Researcher: An isoleucine in a loop of the target, a DUF1330 domain-containing protein from Alphaproteobacteria, sits against the light chain of an antibody Fv.

The target is: MKGYWVCIYEKIHNEEKLKDYALKAKPAVEKFSGKFIIRGGKNRTNDGINSPRTVVVEFPDYNTAIECYDSKDYKEAHNILIGHAERHHQIVEGS

The starting Fv is: VH: QVQLVQSGAEVKKPGASVKVSCKAFGYTFTNHGIHWVRQAPGQGLEWVGWIKRHRGKTNYAQKFQGRVTMTRDTSISTAYMELSRLRSDDTAVYYCARNEDRGNAMDIWGQGTMVTVSS VL: DIQMTQSPSSVSASVGDRVTIACRASESISTFLNWYQQRPGKAPQLLIYAAYVLQSGVPSRFSGSGSGTDFTLTINSLQPEDFATYYCQQSYDDPYTFGGGTKLEIK

The predicted pose of the binder on its target:
Amino acid sequence: MKGYWVCIYEKIHNEEKLKDYALKAKPAVEKFSGKFIIRGGKNRTNDGINSPRTVVVEFPDYNTAIECYDSKDYKEAHNILIGHAERHHQIVEGS
Amino acid sequence: QVQLVQSGAEVKKPGASVKVSCKAFGYTFTNHGIHWVRQAPGQGLEWVGWIKRHRGKTNYAQKFQGRVTMTRDTSISTAYMELSRLRSDDTAVYYCARNEDRGNAMDIWGQGTMVTVSS
Amino acid sequence: DIQMTQSPSSVSASVGDRVTIACRASESISTFLNWYQQRPGKAPQLLIYAAYVLQSGVPSRFSGSGSGTDFTLTINSLQPEDFATYYCQQSYDDPYTFGGGTKLEIK
Repeated sequence: MKGYWVCIYEKIHNEEKLKDYALKAKPAVEKFSGKFIIRGGKNRTNDGINSPRTVVVEFPDYNTAIECYDSKDYKEAHNILIGHAERHHQIVEGS
Repeated sequence: QVQLVQSGAEVKKPGASVKVSCKAFGYTFTNHGIHWVRQAPGQGLEWVGWIKRHRGKTNYAQKFQGRVTMTRDTSISTAYMELSRLRSDDTAVYYCARNEDRGNAMDIWGQGTMVTVSS
Repeated sequence: DIQMTQSPSSVSASVGDRVTIACRASESISTFLNWYQQRPGKAPQLLIYAAYVLQSGVPSRFSGSGSGTDFTLTINSLQPEDFATYYCQQSYDDPYTFGGGTKLEIK
């Protein structure tokens, strides 16, 4: 069963910090064999809080998705974003 | 009401062991790691170790390696810290604290458990 | 282990004053620096995480700044409830070490 990062942005306060984060995050994710299958594509919010951006990353399994998030490389990338965006980031096991 | 509630004060003799409990309320226990931090009377805060949310993996400060064991029982949302071969300089208030991944910070603290080690 | 040095170890101030507390890391910790307040007889409480982000419910008179090795906590317009001990803590690498604390006392 695959593992997934599901990340739904609620607000983006600083687009340049998001860009800097994304540049550092991509190699950190790929180091764990993560594959971006949704990355800020066109979207429509039907219910709930409007979201300007959705990102979904697919990993080989749930544990690898967790290990990537907890890795030093990803934590350093993520820290660039803290305070500059609000998002729901969830790690889930696929079916 | 997110909170951590710790077991009561303990008085121990040198050489004994103590096991402090930390019960979580108001959140999904397995979504957060638990830190243990101690404070000797009149002294600052000292990090003891933590139990991570993923698979209950632990890491301890070098000073406590071989004397401390951190565990959890997810069926009752409770974390434990056991410290063995107690000595007088282990006398302290022991806190548990919830890890929050944003900033890797300790955002919710237990009330503390006084452990007194005396002959 | 990353060593955290706080200064001053104590400060005496009056209500309404502006107080600045410094924290220095022995190596770069990026912005992985948290601040805690501990009132006498109470557990610590998180004030600031990621060097500058206020925890929910913390008054705006508190602010944090810095990155790398040098960090500050600033309290503007000191209030009676702010007399406490303040700790910085690095969360870059375990062991997640604390500074020695700064005791803020009423003058």

Modeller: That is target I82. Numbering runs sequentially along each chain, without an antibody scheme. All structures and binding effects here are computed, and none is measured.

Researcher: Heavy-chain R55 grazes target N63, and heavy-chain G103 grazes target I82. What do R55M and G103P do?

Modeller: The mutant comes out far behind in the prediction, with no reliable pose. Proline may distort CDR-H3, but the two effects cannot be separated.

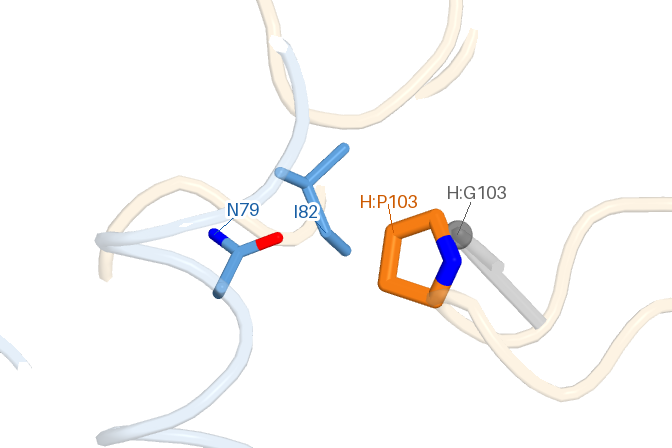
Heavy-chain G103P is shown with the old residue gray, the new one orange, and target N79 and I82 blue. The close-ups each come from a single predicted structure, whose polar contacts are dashed; some don't hold up in repeat predictions, and the text doesn't count them.

Researcher: What about heavy-chain E100S and R102M in CDR-H3? E100 has no stable contact, and R102 brushes target I82.

Modeller: This pair comes out ahead and becomes the reference. S100 stays free, M102 rests against I82, and light-chain T31 gains a backbone hydrogen bond to target N79. Methionine plausibly suits the nonpolar isoleucine better, though either mutation may contribute.

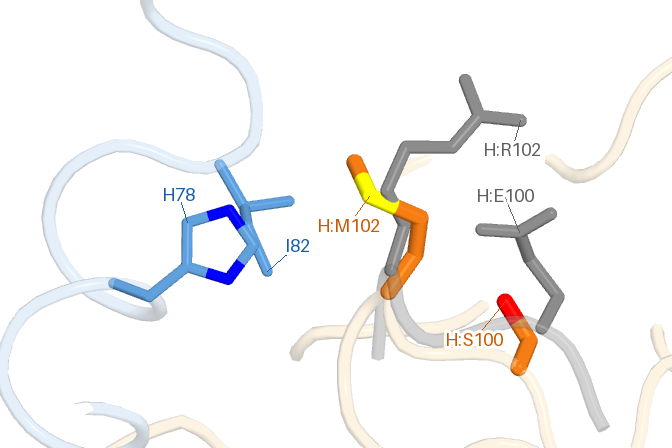
Heavy-chain R102M and E100S appear with target H78 and I82.

Researcher: Light-chain F32, in CDR-L1, lies across target K75, E76 and N79. How does F32L fare?

Modeller: It falls far behind, and its placement is uncertain. Leucine probably cannot cover this helical surface as the flat ring does.

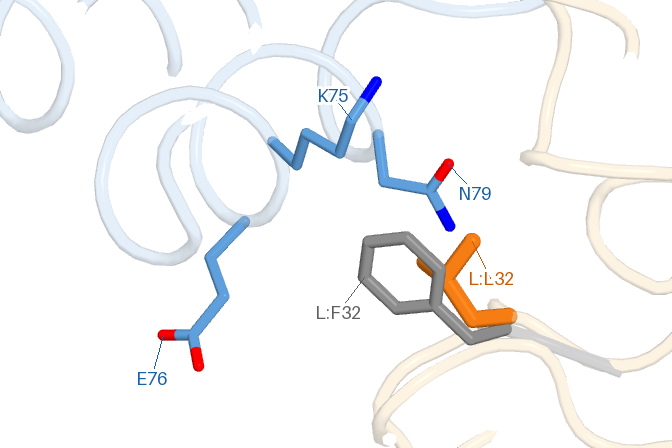
Light-chain F32L is overlaid on the earlier pose beside target K75, E76 and N79.

Researcher: Heavy-chain N104, in CDR-H3, leans on target K75. And N104Y?

Modeller: The prediction puts it far ahead, so it is kept. Tyrosine still meets K75, the backbones of light-chain S91 and Y92 gain hydrogen bonds to that lysine, and heavy-chain H54 gains packing against target E67. The ring may brace the lysine's hydrocarbon stem and settle the wider interface.

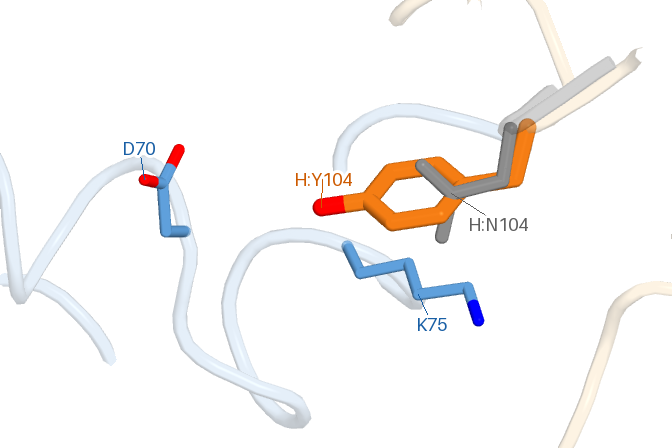
Heavy-chain N104Y appears with target D70 and K75.

Researcher: Heavy-chain R55 now forms a salt bridge with target E67, while heavy-chain M102 covers target I82. What of R55Q with M102L?

Modeller: They come out behind the reference. Leucine still reaches I82, but glutamine loses E67, and light-chain T31 loses its backbone bond to target N79. The missing charge pair is a likely cause, though it is not isolated.

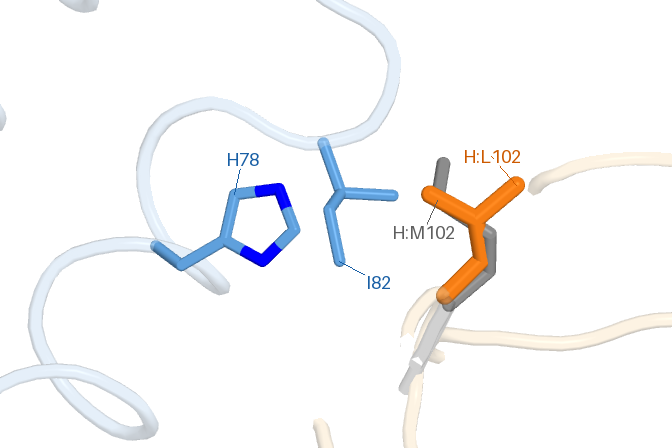
Heavy-chain M102L is drawn beside target H78 and I82.

Researcher: And light-chain F32E with Y49F? F32 covers target K75, E76 and N79, and Y49, in the framework, meets target I82.

Modeller: That mutant lands far behind, without a dependable pose. I suspect the loss of the ring and a new negative charge near E76, but Y49F may share the blame.

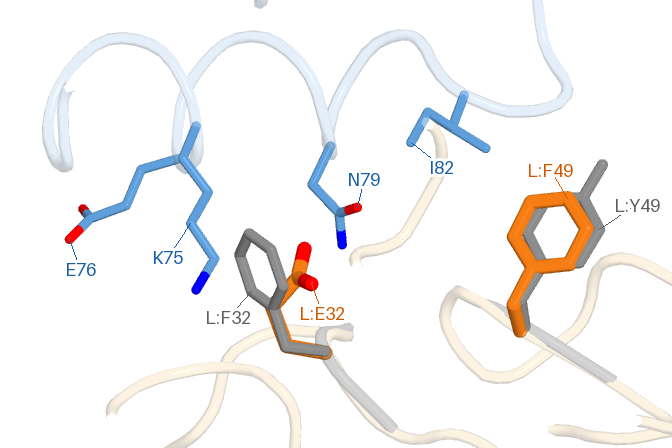
Light-chain F32E and Y49F are overlaid on the earlier pose with target K75, E76, N79 and I82.

Researcher: Heavy-chain R53 pairs with target D70. Light-chain Y52, in CDR-L2, hydrogen-bonds to the target's H84 and I82 backbone. What follows from R53N and Y52R?

Modeller: Together they come out far behind. N53 has no lasting contact, R52 only skims H84, and heavy-chain H54 and R55 lose target E67. CDR-H2 seems to lose its hold on the acidic patch, although both sites are disturbed.

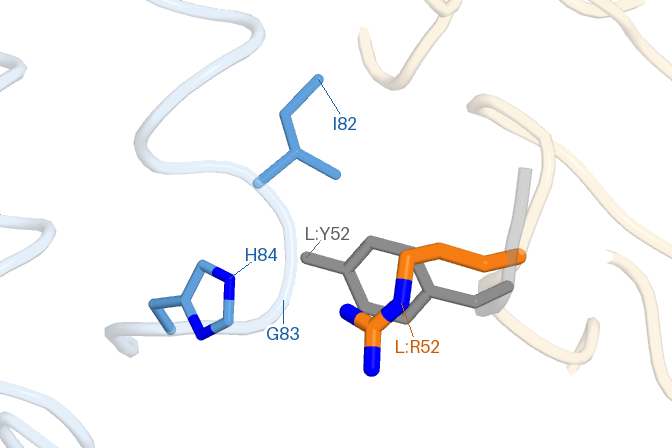
Light-chain Y52R appears with target I82, G83 and H84.

Researcher: What does heavy-chain R55K do where arginine bridges to target E67?

Modeller: It comes out about level, so the reference keeps arginine. Lysine makes the same bridge, suggesting that either positive side chain serves.

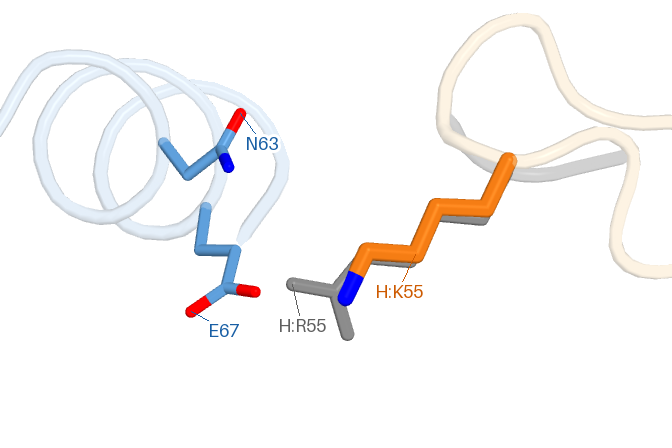
Heavy-chain R55K is drawn with target N63 and E67.

Researcher: Heavy-chain I34, in CDR-H1, makes no consistent target contact. How about I34V?

Modeller: The prediction hardly moves, and the reference stands. Valine also stays off the target, which may be why.

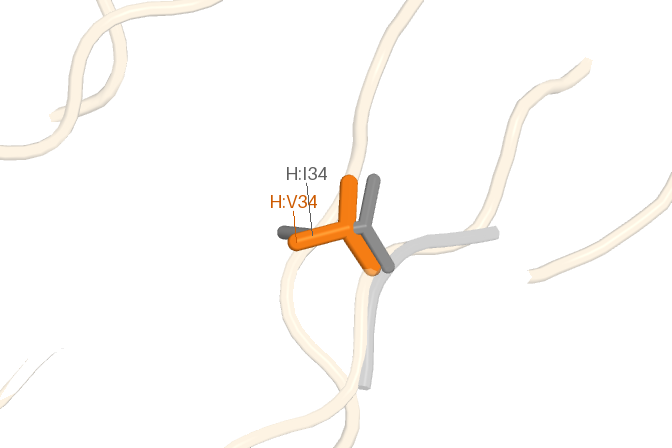
Heavy-chain I34V is shown with no target residue close enough to draw.

Researcher: Heavy-chain H54 nestles against target N63, I66 and E67, hydrogen-bonding to E67. Light-chain D93 pairs with target K72. What about H54K plus D93E?

Modeller: The pair ends up far behind. K54 retains only packing against E67, E93 loses the bridge and merely brushes target K75, and light-chain T31 and Y92 shed contacts too. Both charges look suitable, so shape and reach may be the trouble at either site.

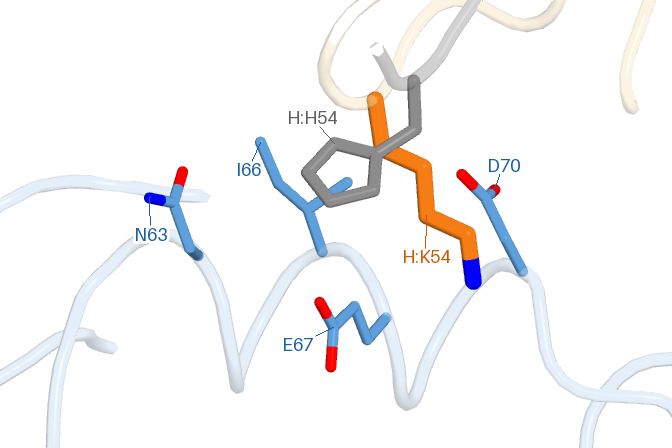
Heavy-chain H54K appears with target N63, I66, E67 and D70.

Researcher: And heavy-chain H54Y alone, starting from those same histidine contacts?

Modeller: It comes out behind. Tyrosine preserves them, but neighbouring heavy-chain R55 loses its bridge to target E67, perhaps crowded by the larger ring.

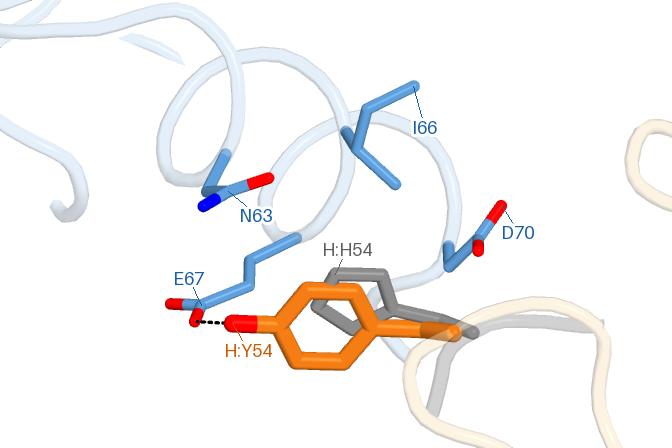
Heavy-chain H54Y is drawn beside target N63, I66, E67 and D70.

Researcher: Heavy-chain N99 has no regular target partner, and heavy-chain M102 sits on target I82. What do N99E and M102R give?

Modeller: This mutant is behind in the prediction. Arginine scarcely reaches I82, heavy-chain D101 leaves target Y69, and light-chain T31 loses its backbone bond, although heavy-chain Y104 gains contacts with target H78 and I82. That fits a nonpolar preference at heavy-chain 102, but N99E may matter too.

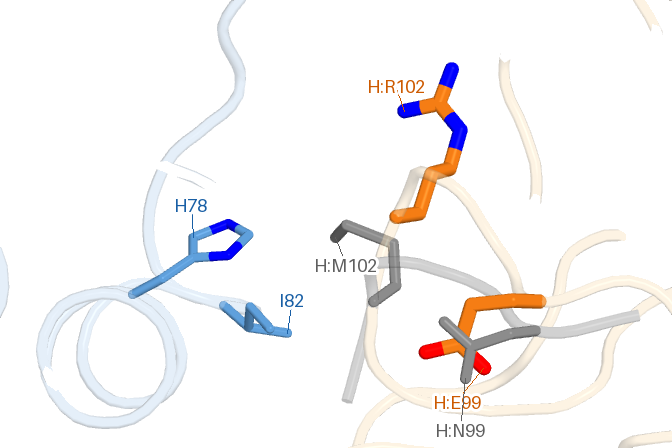
Heavy-chain M102R and N99E appear with target H78 and I82.

Researcher: Heavy-chain D101 rests on target Y69, and light-chain Y52 hydrogen-bonds to target I82 and H84. How do D101N and Y52F fare?

Modeller: They come out ahead, and both join the reference. N101 keeps Y69, F52 trades the hydrogen bonds for packing against target G83 and H84, and light-chain V53 regains contact with I82. Asparagine may relieve repulsion from target D70, which lies near D101 in the starting model, or phenylalanine may fit the loop better. Neither gets sole credit.

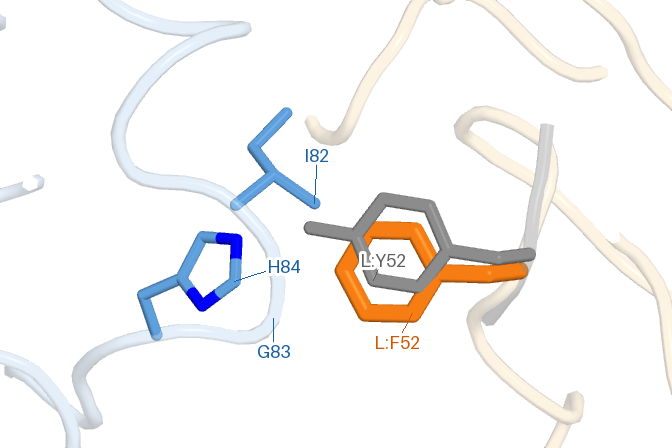
Light-chain Y52F is drawn with target I82, G83 and H84.

Researcher: Heavy-chain G103 lightly touches target N79 and I82, and the light-chain S91 backbone bonds to target K75. What about G103N with S91D?

Modeller: The prediction places them far behind. N103 only grazes K75, and D91 disengages. Light-chain Y92 and Y96 lose their bonds to K75, which instead bonds to the backbones of heavy-chain N101 and M102. Added bulk or charge seems to rearrange the lysine's surroundings unfavourably.

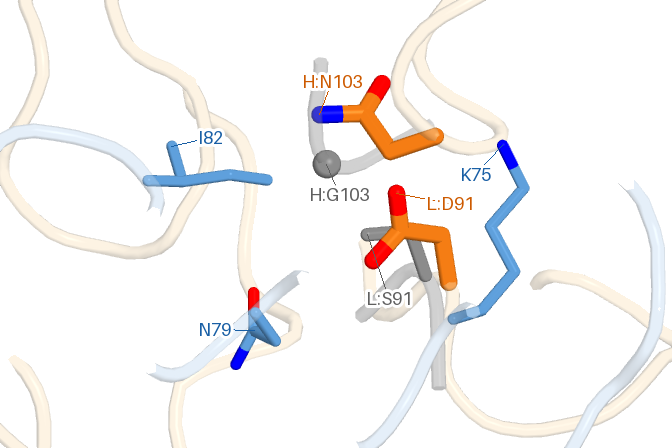
Heavy-chain G103N and light-chain S91D appear with target K75, N79 and I82.

Researcher: What does light-chain F32Q do, where the ring spans target K75, E76 and N79?

Modeller: It comes out behind. Glutamine holds only N79, and light-chain D93 loses its bridge to target K72. Like leucine and glutamate, it probably lacks the broad face this position needs.

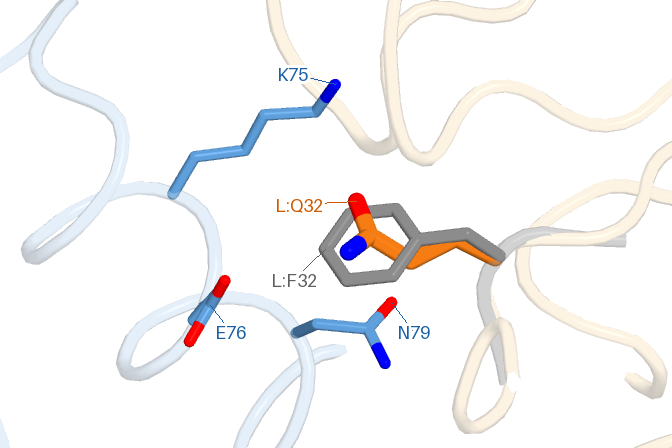
Light-chain F32Q is drawn beside target K75, E76 and N79.

Researcher: Which design is best overall?

Modeller: The one carrying heavy-chain E100S, D101N, R102M and N104Y with light-chain Y52F. It comes out far ahead of the start in the prediction, with a confidently modelled interface.

Its sequence is: VH: QVQLVQSGAEVKKPGASVKVSCKAFGYTFTNHGIHWVRQAPGQGLEWVGWIKRHRGKTNYAQKFQGRVTMTRDTSISTAYMELSRLRSDDTAVYYCARNSNMGYAMDIWGQGTMVTVSS VL: DIQMTQSPSSVSASVGDRVTIACRASESISTFLNWYQQRPGKAPQLLIYAAFVLQSGVPSRFSGSGSGTDFTLTINSLQPEDFATYYCQQSYDDPYTFGGGTKLEIK

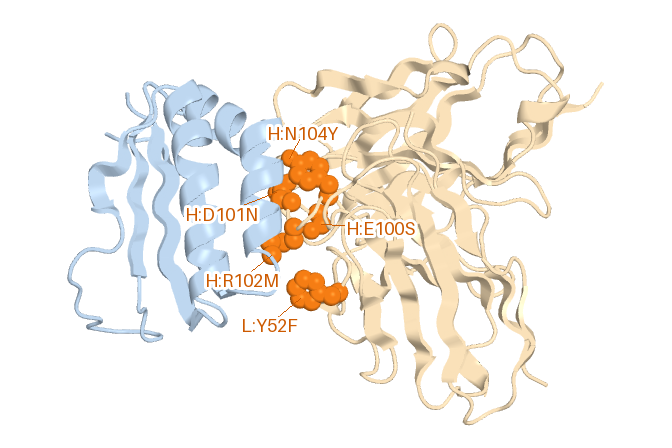
The final complex shows the target pale blue, the binder pale orange, and side chains changed from the start as orange spheres.

Researcher: So what does this target want from a binder?

Modeller: The predictions favor rings around target K75, namely light-chain F32 and heavy-chain Y104, each supported by single mutations. Light-chain S91, Y92 and Y96 supply hydrogen bonds to that lysine, and light-chain D93 pairs with target K72.

At target D70 and E67, they favor positive charges, heavy-chain R53 and arginine or lysine at 55, with a compact histidine between them. Around target I82, they favor nonpolar side chains such as heavy-chain M102 and light-chain F52, and against target Y69 a neutral heavy-chain N101, though these come from paired mutations.

They argue against removing the light-chain F32 ring or breaking the salt bridges and, less certainly, against replacing heavy-chain G103 with anything larger.